# Nanobody binding to an IS200/IS605 family transposase

The target was an IS200/IS605 family transposase from Chloroflexota, possibly a single domain of the protein. Its site lay mainly on two loop segments, K15 to L20 and H88 to F92.

Target sequence: MPYYELYYHLVWSTKHRAPLLTAVIEPIIYQYMRHKAHSLEAIIHALNGIEDHVHMVVTIPPKLAVAKFIGQVKGVASTRFNKEHKEHPPFFWQTEYSAFSFDKKRLPYVIAYVNRQKEHHAQHELIPLLEKDGTEDQQQTIHEPMGIYLPNYDQWFKEMQAT

Starting nanobody: QVQLVETGGGLVQAGGSLRLSCAASGRTDGLVYMAWFRQAPGTEREFVALISVGGATAYADSVKGRFVISRDNDKNMAYLQMNSLKSEDTAIYYCGALVKKNDDYDDEDNYEDYWGQGTQVTVSS

Backbone model:
Amino acid sequence: MPYYELYYHLVWSTKHRAPLLTAVIEPIIYQYMRHKAHSLEAIIHALNGIEDHVHMVVTIPPKLAVAKFIGQVKGVASTRFNKEHKEHPPFFWQTEYSAFSFDKKRLPYVIAYVNRQKEHHAQHELIPLLEKDGTEDQQQTIHEPMGIYLPNYDQWFKEMQAT
Amino acid sequence: QVQLVETGGGLVQAGGSLRLSCAASGRTDGLVYMAWFRQAPGTEREFVALISVGGATAYADSVKGRFVISRDNDKNMAYLQMNSLKSEDTAIYYCGALVKKNDDYDDEDNYEDYWGQGTQVTVSS
Repeated sequence: MPYYELYYHLVWSTKHRAPLLTAVIEPIIYQYMRHKAHSLEAIIHALNGIEDHVHMVVTIPPKLAVAKFIGQVKGVASTRFNKEHKEHPPFFWQTEYSAFSFDKKRLPYVIAYVNRQKEHHAQHELIPLLEKDGTEDQQQTIHEPMGIYLPNYDQWFKEMQAT
Repeated sequence: QVQLVETGGGLVQAGGSLRLSCAASGRTDGLVYMAWFRQAPGTEREFVALISVGGATAYADSVKGRFVISRDNDKNMAYLQMNSLKSEDTAIYYCGALVKKNDDYDDEDNYEDYWGQGTQVTVSS
């Protein structure tokens, strides 16, 4: 087996950002995603989210394309949920996703951010770069001042170091 | 093809109520759910409420307790009762529908979104 230290932060949303990942539904969807990810030989370092999107911190074997991993994990989860849980609203994902790679030094900080996802959204302590889900277009261009885009950049780095 | 037509928009004072209606016509035999979305100028279209053909509902947090979605199975109609309206509810409201094209369960491409033209809701303070 080749040696690799590859870490991805993946984000994707429910279709139309509908709040489908309720406290009841979330554990079911997460179980299906974890099971499929393990069958693909991926290592999940963190998995969390709020009602309209998920974050996954993961190591994916280099032989598997990131897009294929994401497609299979998302697809199995929604298909199985819709087949087995018809008492709930139909569950669908948005097609797009975001994938960011990062080095091992940042792993504990990214895990900490993801594990506190519900707190971050409740307290409006979001890091915009880490919240992108791949649906952004040219109308959301970033030639605006970075202060609007990353208002607490220094604080974010301090939090990453402290964890 | 599915066509969606919204009605019931208008001007209302803060604290007031409106009821939006959406009629679906055409090939509706594969209808999965009907939903309401809204878009204010300079913002992205955001989810408001959803109702499946089986009656299951979901709401955005910003409207829970104030808006009620319902449907009429016989007429392929969805309704959005909007109560306790606030100025931030001002937007164009769009009806949406998700329709399954056939019973082939293997493809995500087996579902298609349809949108209405929208109806303006304006909440004055």

Every structure and outcome here was computed, and no binding was measured. Numbering runs sequentially along each chain, without an antibody scheme. Each design was built on, and compared with, the best so far, called the incumbent. Substitutions always refer to the nanobody.

## Around target K15, H16 and F92

The first design carried Y111H in CDR3, where the tyrosine lay against target F92. The calculation was about indifferent, and the starting nanobody stayed the incumbent. Histidine also met F92, suggesting that either ring could serve.

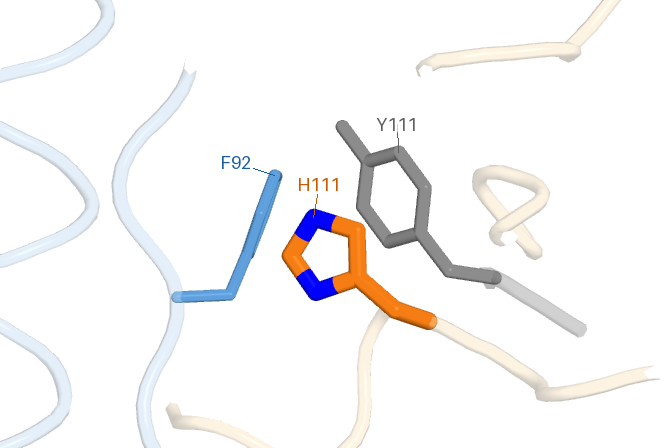
Y111H beside target F92, with the old side chain gray, the new one orange and target residues blue. Each close-up shows one of several predicted models, with close polar atoms joined by dashes; the text counts only contacts that most of the models share.

Next came Y33Q with L98Y. Y33 in CDR1 had grazed target K15, H16 and F92, while L98 in CDR3 rested on K15 and F92. The pair was disfavored by the calculation. No reliable binding pose emerged, perhaps because tyrosine crowded the leucine's space or glutamine could not replace a ring.

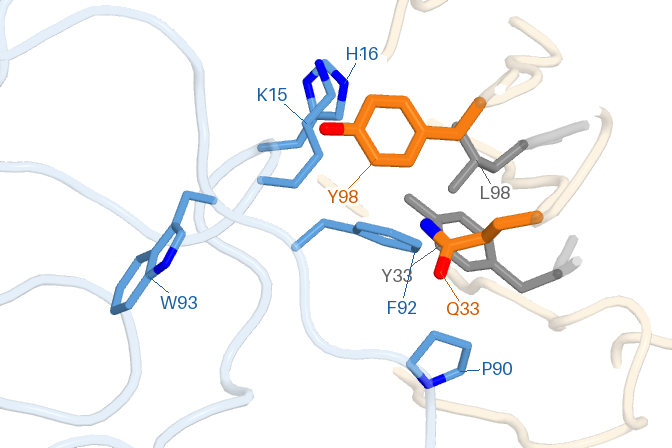
L98Y and Y33Q with target K15, H16, P90, F92 and W93.

Y59F removed the hydroxyl from a CDR2 residue that brushed target P19, and L98V shortened the leucine against K15 and F92. The calculation disfavored this design, whose placement was uncertain. Valine may have fallen short of F92, though Y59F could have contributed.

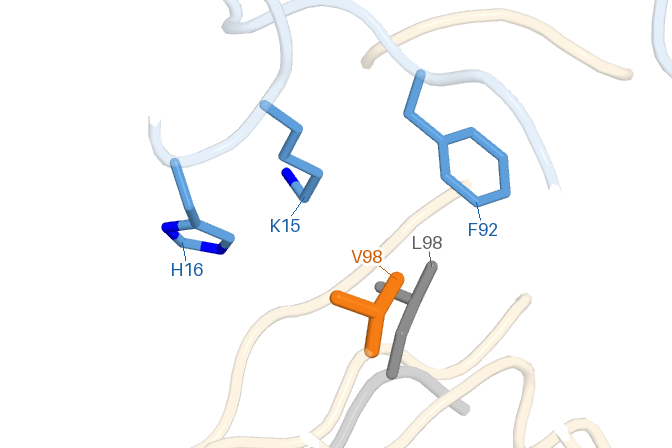
L98V near target K15, H16 and F92.

L50F was paired with D113E. L50 in CDR2 had lightly touched target P89, and D113 in CDR3 formed a salt bridge with K15 and a hydrogen bond to H16. This combination was disfavored and lacked a dependable pose. Glutamate kept the charge, so its extra length or the phenylalanine's bulk may have been responsible.

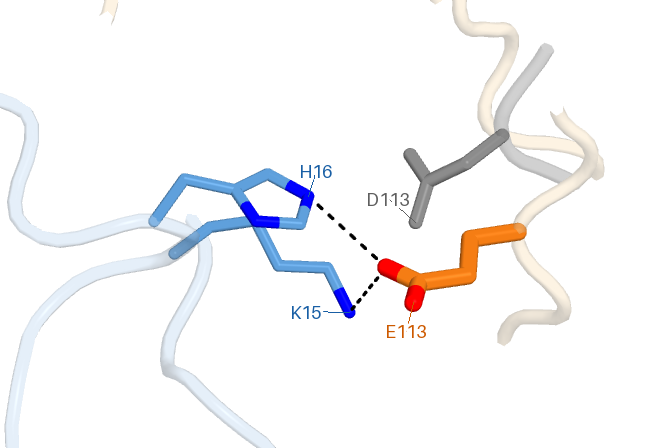
D113E near target K15 and H16.

L98D and E112D changed the leucine on target K15 and F92 and a CDR3 glutamate with no stable contact. The design was disfavored, and the complex could not be modelled with confidence. Aspartate might have complemented K15, but a charge beside the nonpolar F92 was plausibly costly.

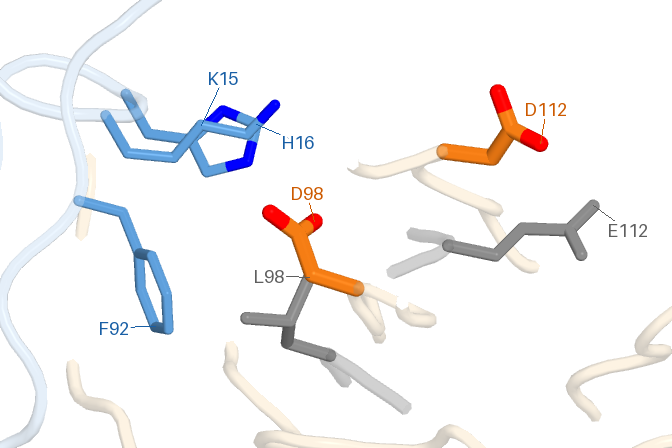
L98D and E112D with target K15, H16 and F92.

Y33Q was then combined with D113Q, replacing the ring that skimmed target K15, H16 and F92 and the acid paired with K15 and H16. The calculation preferred the incumbent and found no convincing pose. Neutral glutamine cannot form a salt bridge, although that loss could not be separated from the loss of Y33.

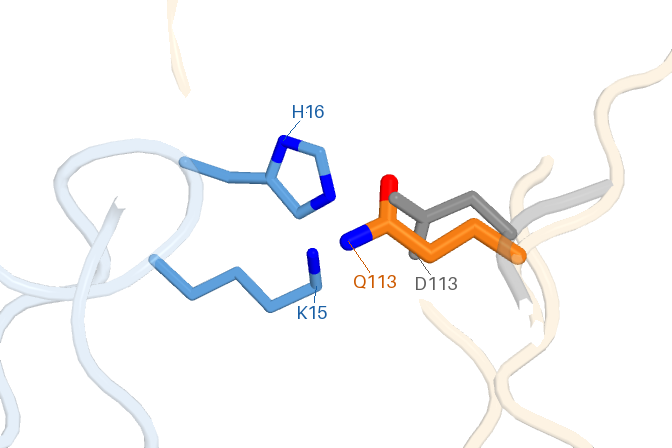
D113Q laid onto the earlier design's pose, near target K15 and H16.

## Along target K86 to F92

G54K added a long side chain at a CDR2 position with no consistent target contact. It was favored by the calculation and became the incumbent. K54 lay against target K86, and nanobody A58 gained contact with P89. Since both lysines are positive, any benefit probably came from their hydrocarbon stems or a shift in CDR2.

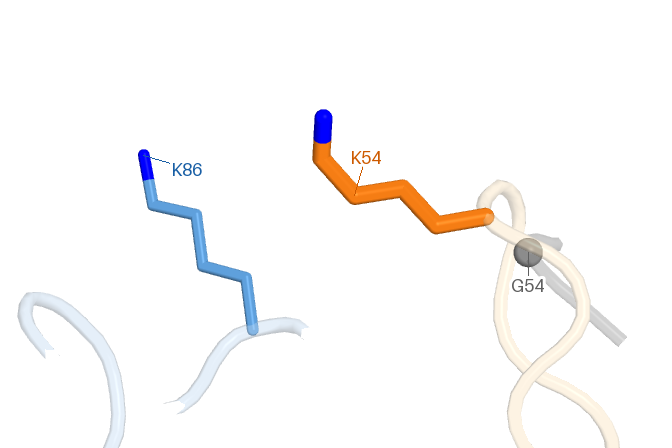
G54K beside target K86.

V32L enlarged a CDR1 valine that sat against target P90 and F92. The calculation strongly disfavored it and could no longer place the nanobody reliably. The valine probably occupied a space too snug for another carbon.

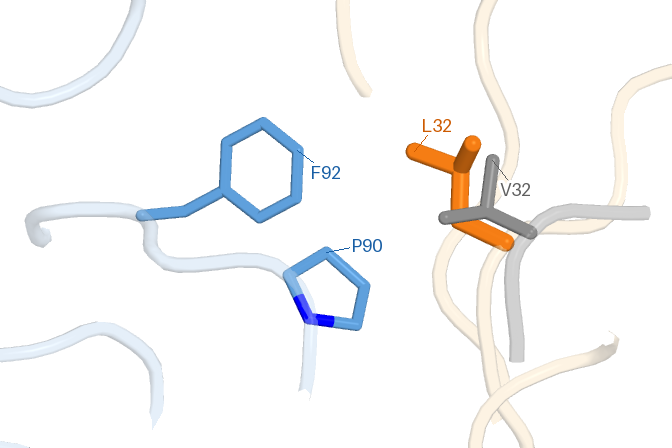
V32L with target P90 and F92.

L98S put a small polar residue in place of the leucine on target K15 and F92. This too was strongly disfavored, with no trustworthy pose. As a lone substitution it showed that position 98 mattered, probably for its nonpolar cover of F92.

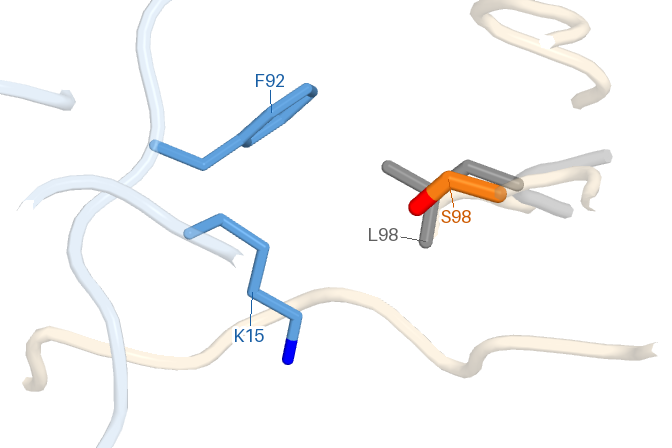
L98S near target K15 and F92.

V32I altered the valine on target P90 and F92, while K54G removed the lysine that met K86. The pair fell far behind the incumbent in the calculation, and its pose was unresolved. Glycine 54 had supported a pose in the starting nanobody, so suspicion fell partly on the larger residue at 32.

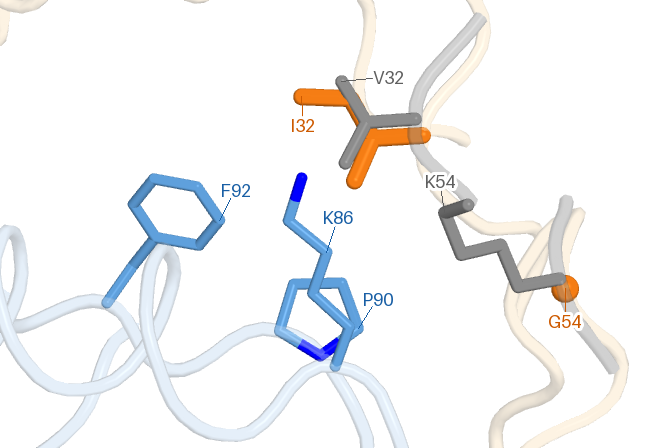
V32I and K54G with target K86, P90 and F92.

## CDR3 and the edge of the site

Y105D and E108P both lay in CDR3. Y105 had no persistent target contact, and E108 only grazed T95. The calculation strongly favored the pair, which joined K54 in the new incumbent. D105 lightly touched the target helix at T79 and K83, P108 made no lasting contact, and nanobody A58 loosened from P89. These contacts hardly explained so large a gain. An acid near K83 or a proline-stiffened loop may have helped, but neither substitution was tested alone.

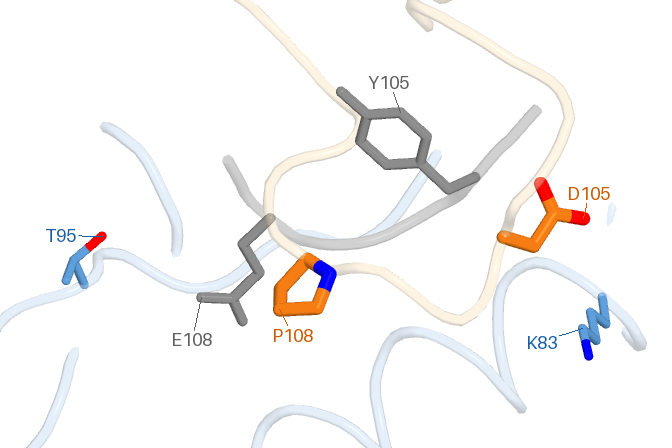
E108P and Y105D with target K83 and T95.

Y111F removed the hydroxyl from the ring on target F92, and D113E lengthened the acid bridging to K15. Despite their conservative chemistry, they were strongly disfavored and gave no credible pose. Both designs containing D113E had now lost, hinting that the bridge needed aspartate's shorter reach, though each carried another substitution.

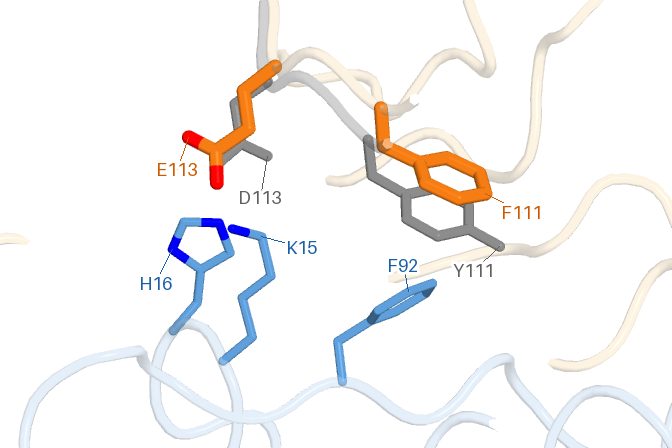
D113E and Y111F laid onto the earlier design's pose, with target K15, H16 and F92.

## The surface facing target P89, P90 and F92

Y33R replaced a ring that by now rested on target P90 and F92, and T57V changed a CDR2 threonine in slight contact with P89. The calculation came out heavily against this design and left its pose in doubt. Arginine may have suited the nonpolar patch and nearby K15 poorly, but T57V could not be excluded.

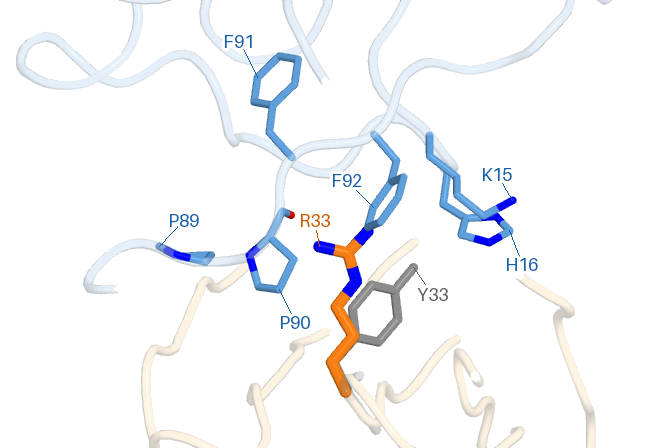
Y33R laid onto the earlier design's pose, with target K15, H16 and P89 to F92.

L50V and S52G trimmed CDR2, where L50 brushed target L20 and P89 and S52 lay against P90. The design was strongly disfavored, without a reliable pose. Smaller side chains may have left gaps over the prolines, and glycine may have loosened the loop.

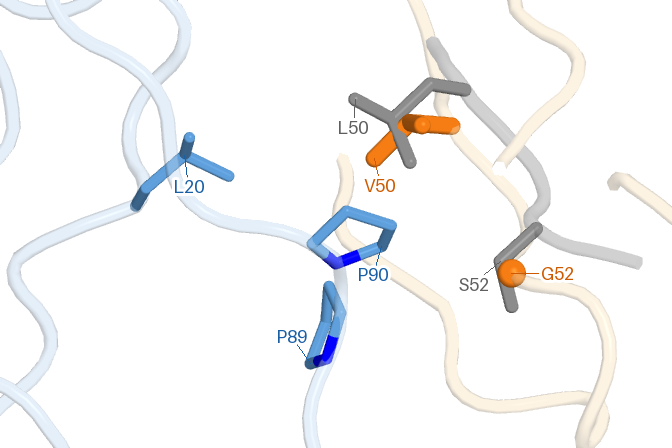
L50V and S52G with target L20, P89 and P90.

L98M exchanged the leucine, whose firm contact was now with target F92, for a flexible nonpolar chain. It was disfavored by the calculation. Methionine did retain a pose and reached both K15 and F92, so the contacts did not explain the decline. Together with the tyrosine, valine, aspartate and serine designs, this suggested that leucine's shape mattered as well as its hydrophobicity.

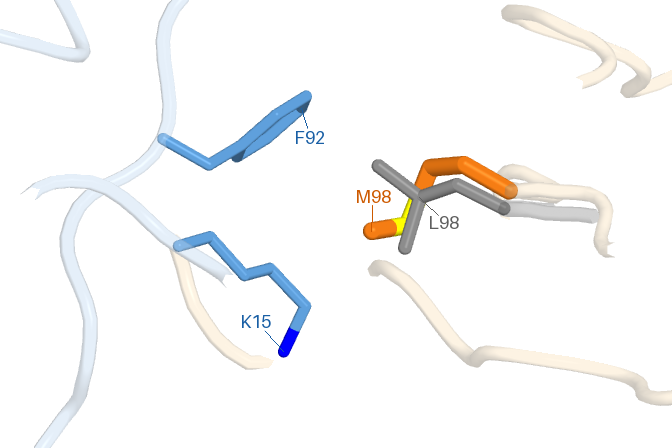
L98M with target K15 and F92.

L50M and A58V changed CDR2 residues that each only skimmed target L20 and P89. The calculation favored the pair, and both were kept. V58 settled against P19, L20 and P89, while M50 lightly touched P89 and P90. Nanobody Y33 lost its contact with P90, and A56 its contact with H88. Valine probably filled nonpolar space between the target loops, though its effect was not isolated.

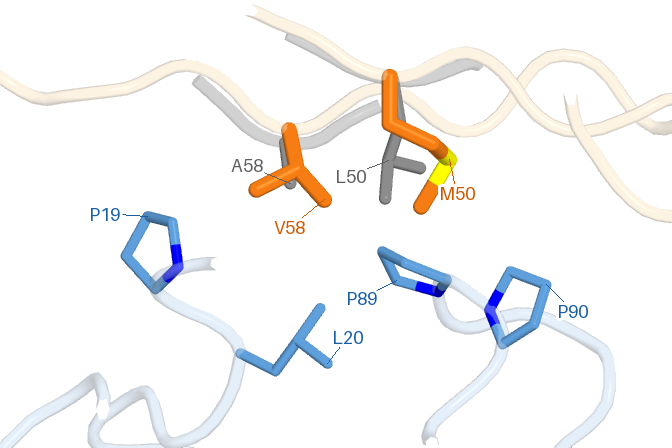
A58V and L50M with target P19, L20, P89 and P90.

## What the target wants from a binder

The best design overall carried L50M, G54K, A58V, Y105D and E108P. It was strongly favored over the starting nanobody and had a confidently predicted interface.

Final nanobody: QVQLVETGGGLVQAGGSLRLSCAASGRTDGLVYMAWFRQAPGTEREFVAMISVKGATVYADSVKGRFVISRDNDKNMAYLQMNSLKSEDTAIYYCGALVKKNDDDDDPDNYEDYWGQGTQVTVSS

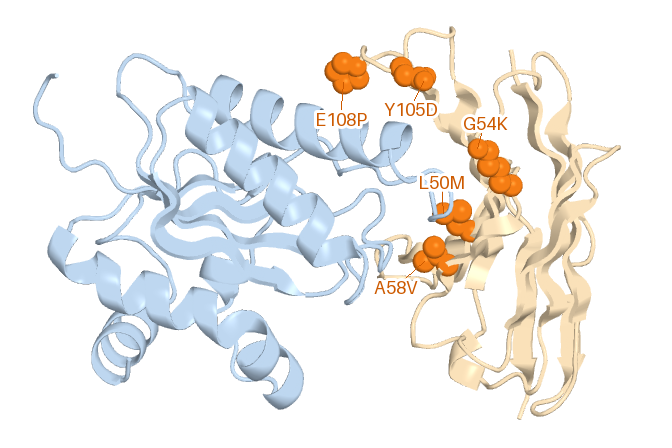
The final complex, with the target pale blue, the nanobody pale orange and side chains that differ from the start as orange spheres.

The predictions favored close, largely nonpolar cover of both target loops. Target F92 was met by nanobody Y33, L98 and Y111, with histidine tolerated at 111. P90 was covered by the compact V32 and S52, P89 by A56 and V58, and P19 and L20 also by V58. Framework F37, F47 and W115, never varied, supplied aromatic surface against H16, with F47 extending to A18 and P19.

Acids suited the target's lysines: in the final model, D113 bridged to K15 and D106 to K83. Nanobody D61 remained near the like-charged target E51, an untested possible liability.

The predictions argued most clearly against enlarging V32 or replacing L98. Less certainly, since those substitutions came in pairs, they argued against losing the Y33 ring, lengthening or neutralizing D113, and shrinking positions 50 and 52. They favored keeping that core and building at loosely engaged positions, with lysine at 54, methionine and valine together at 50 and 58, and aspartate and proline together at 105 and 108.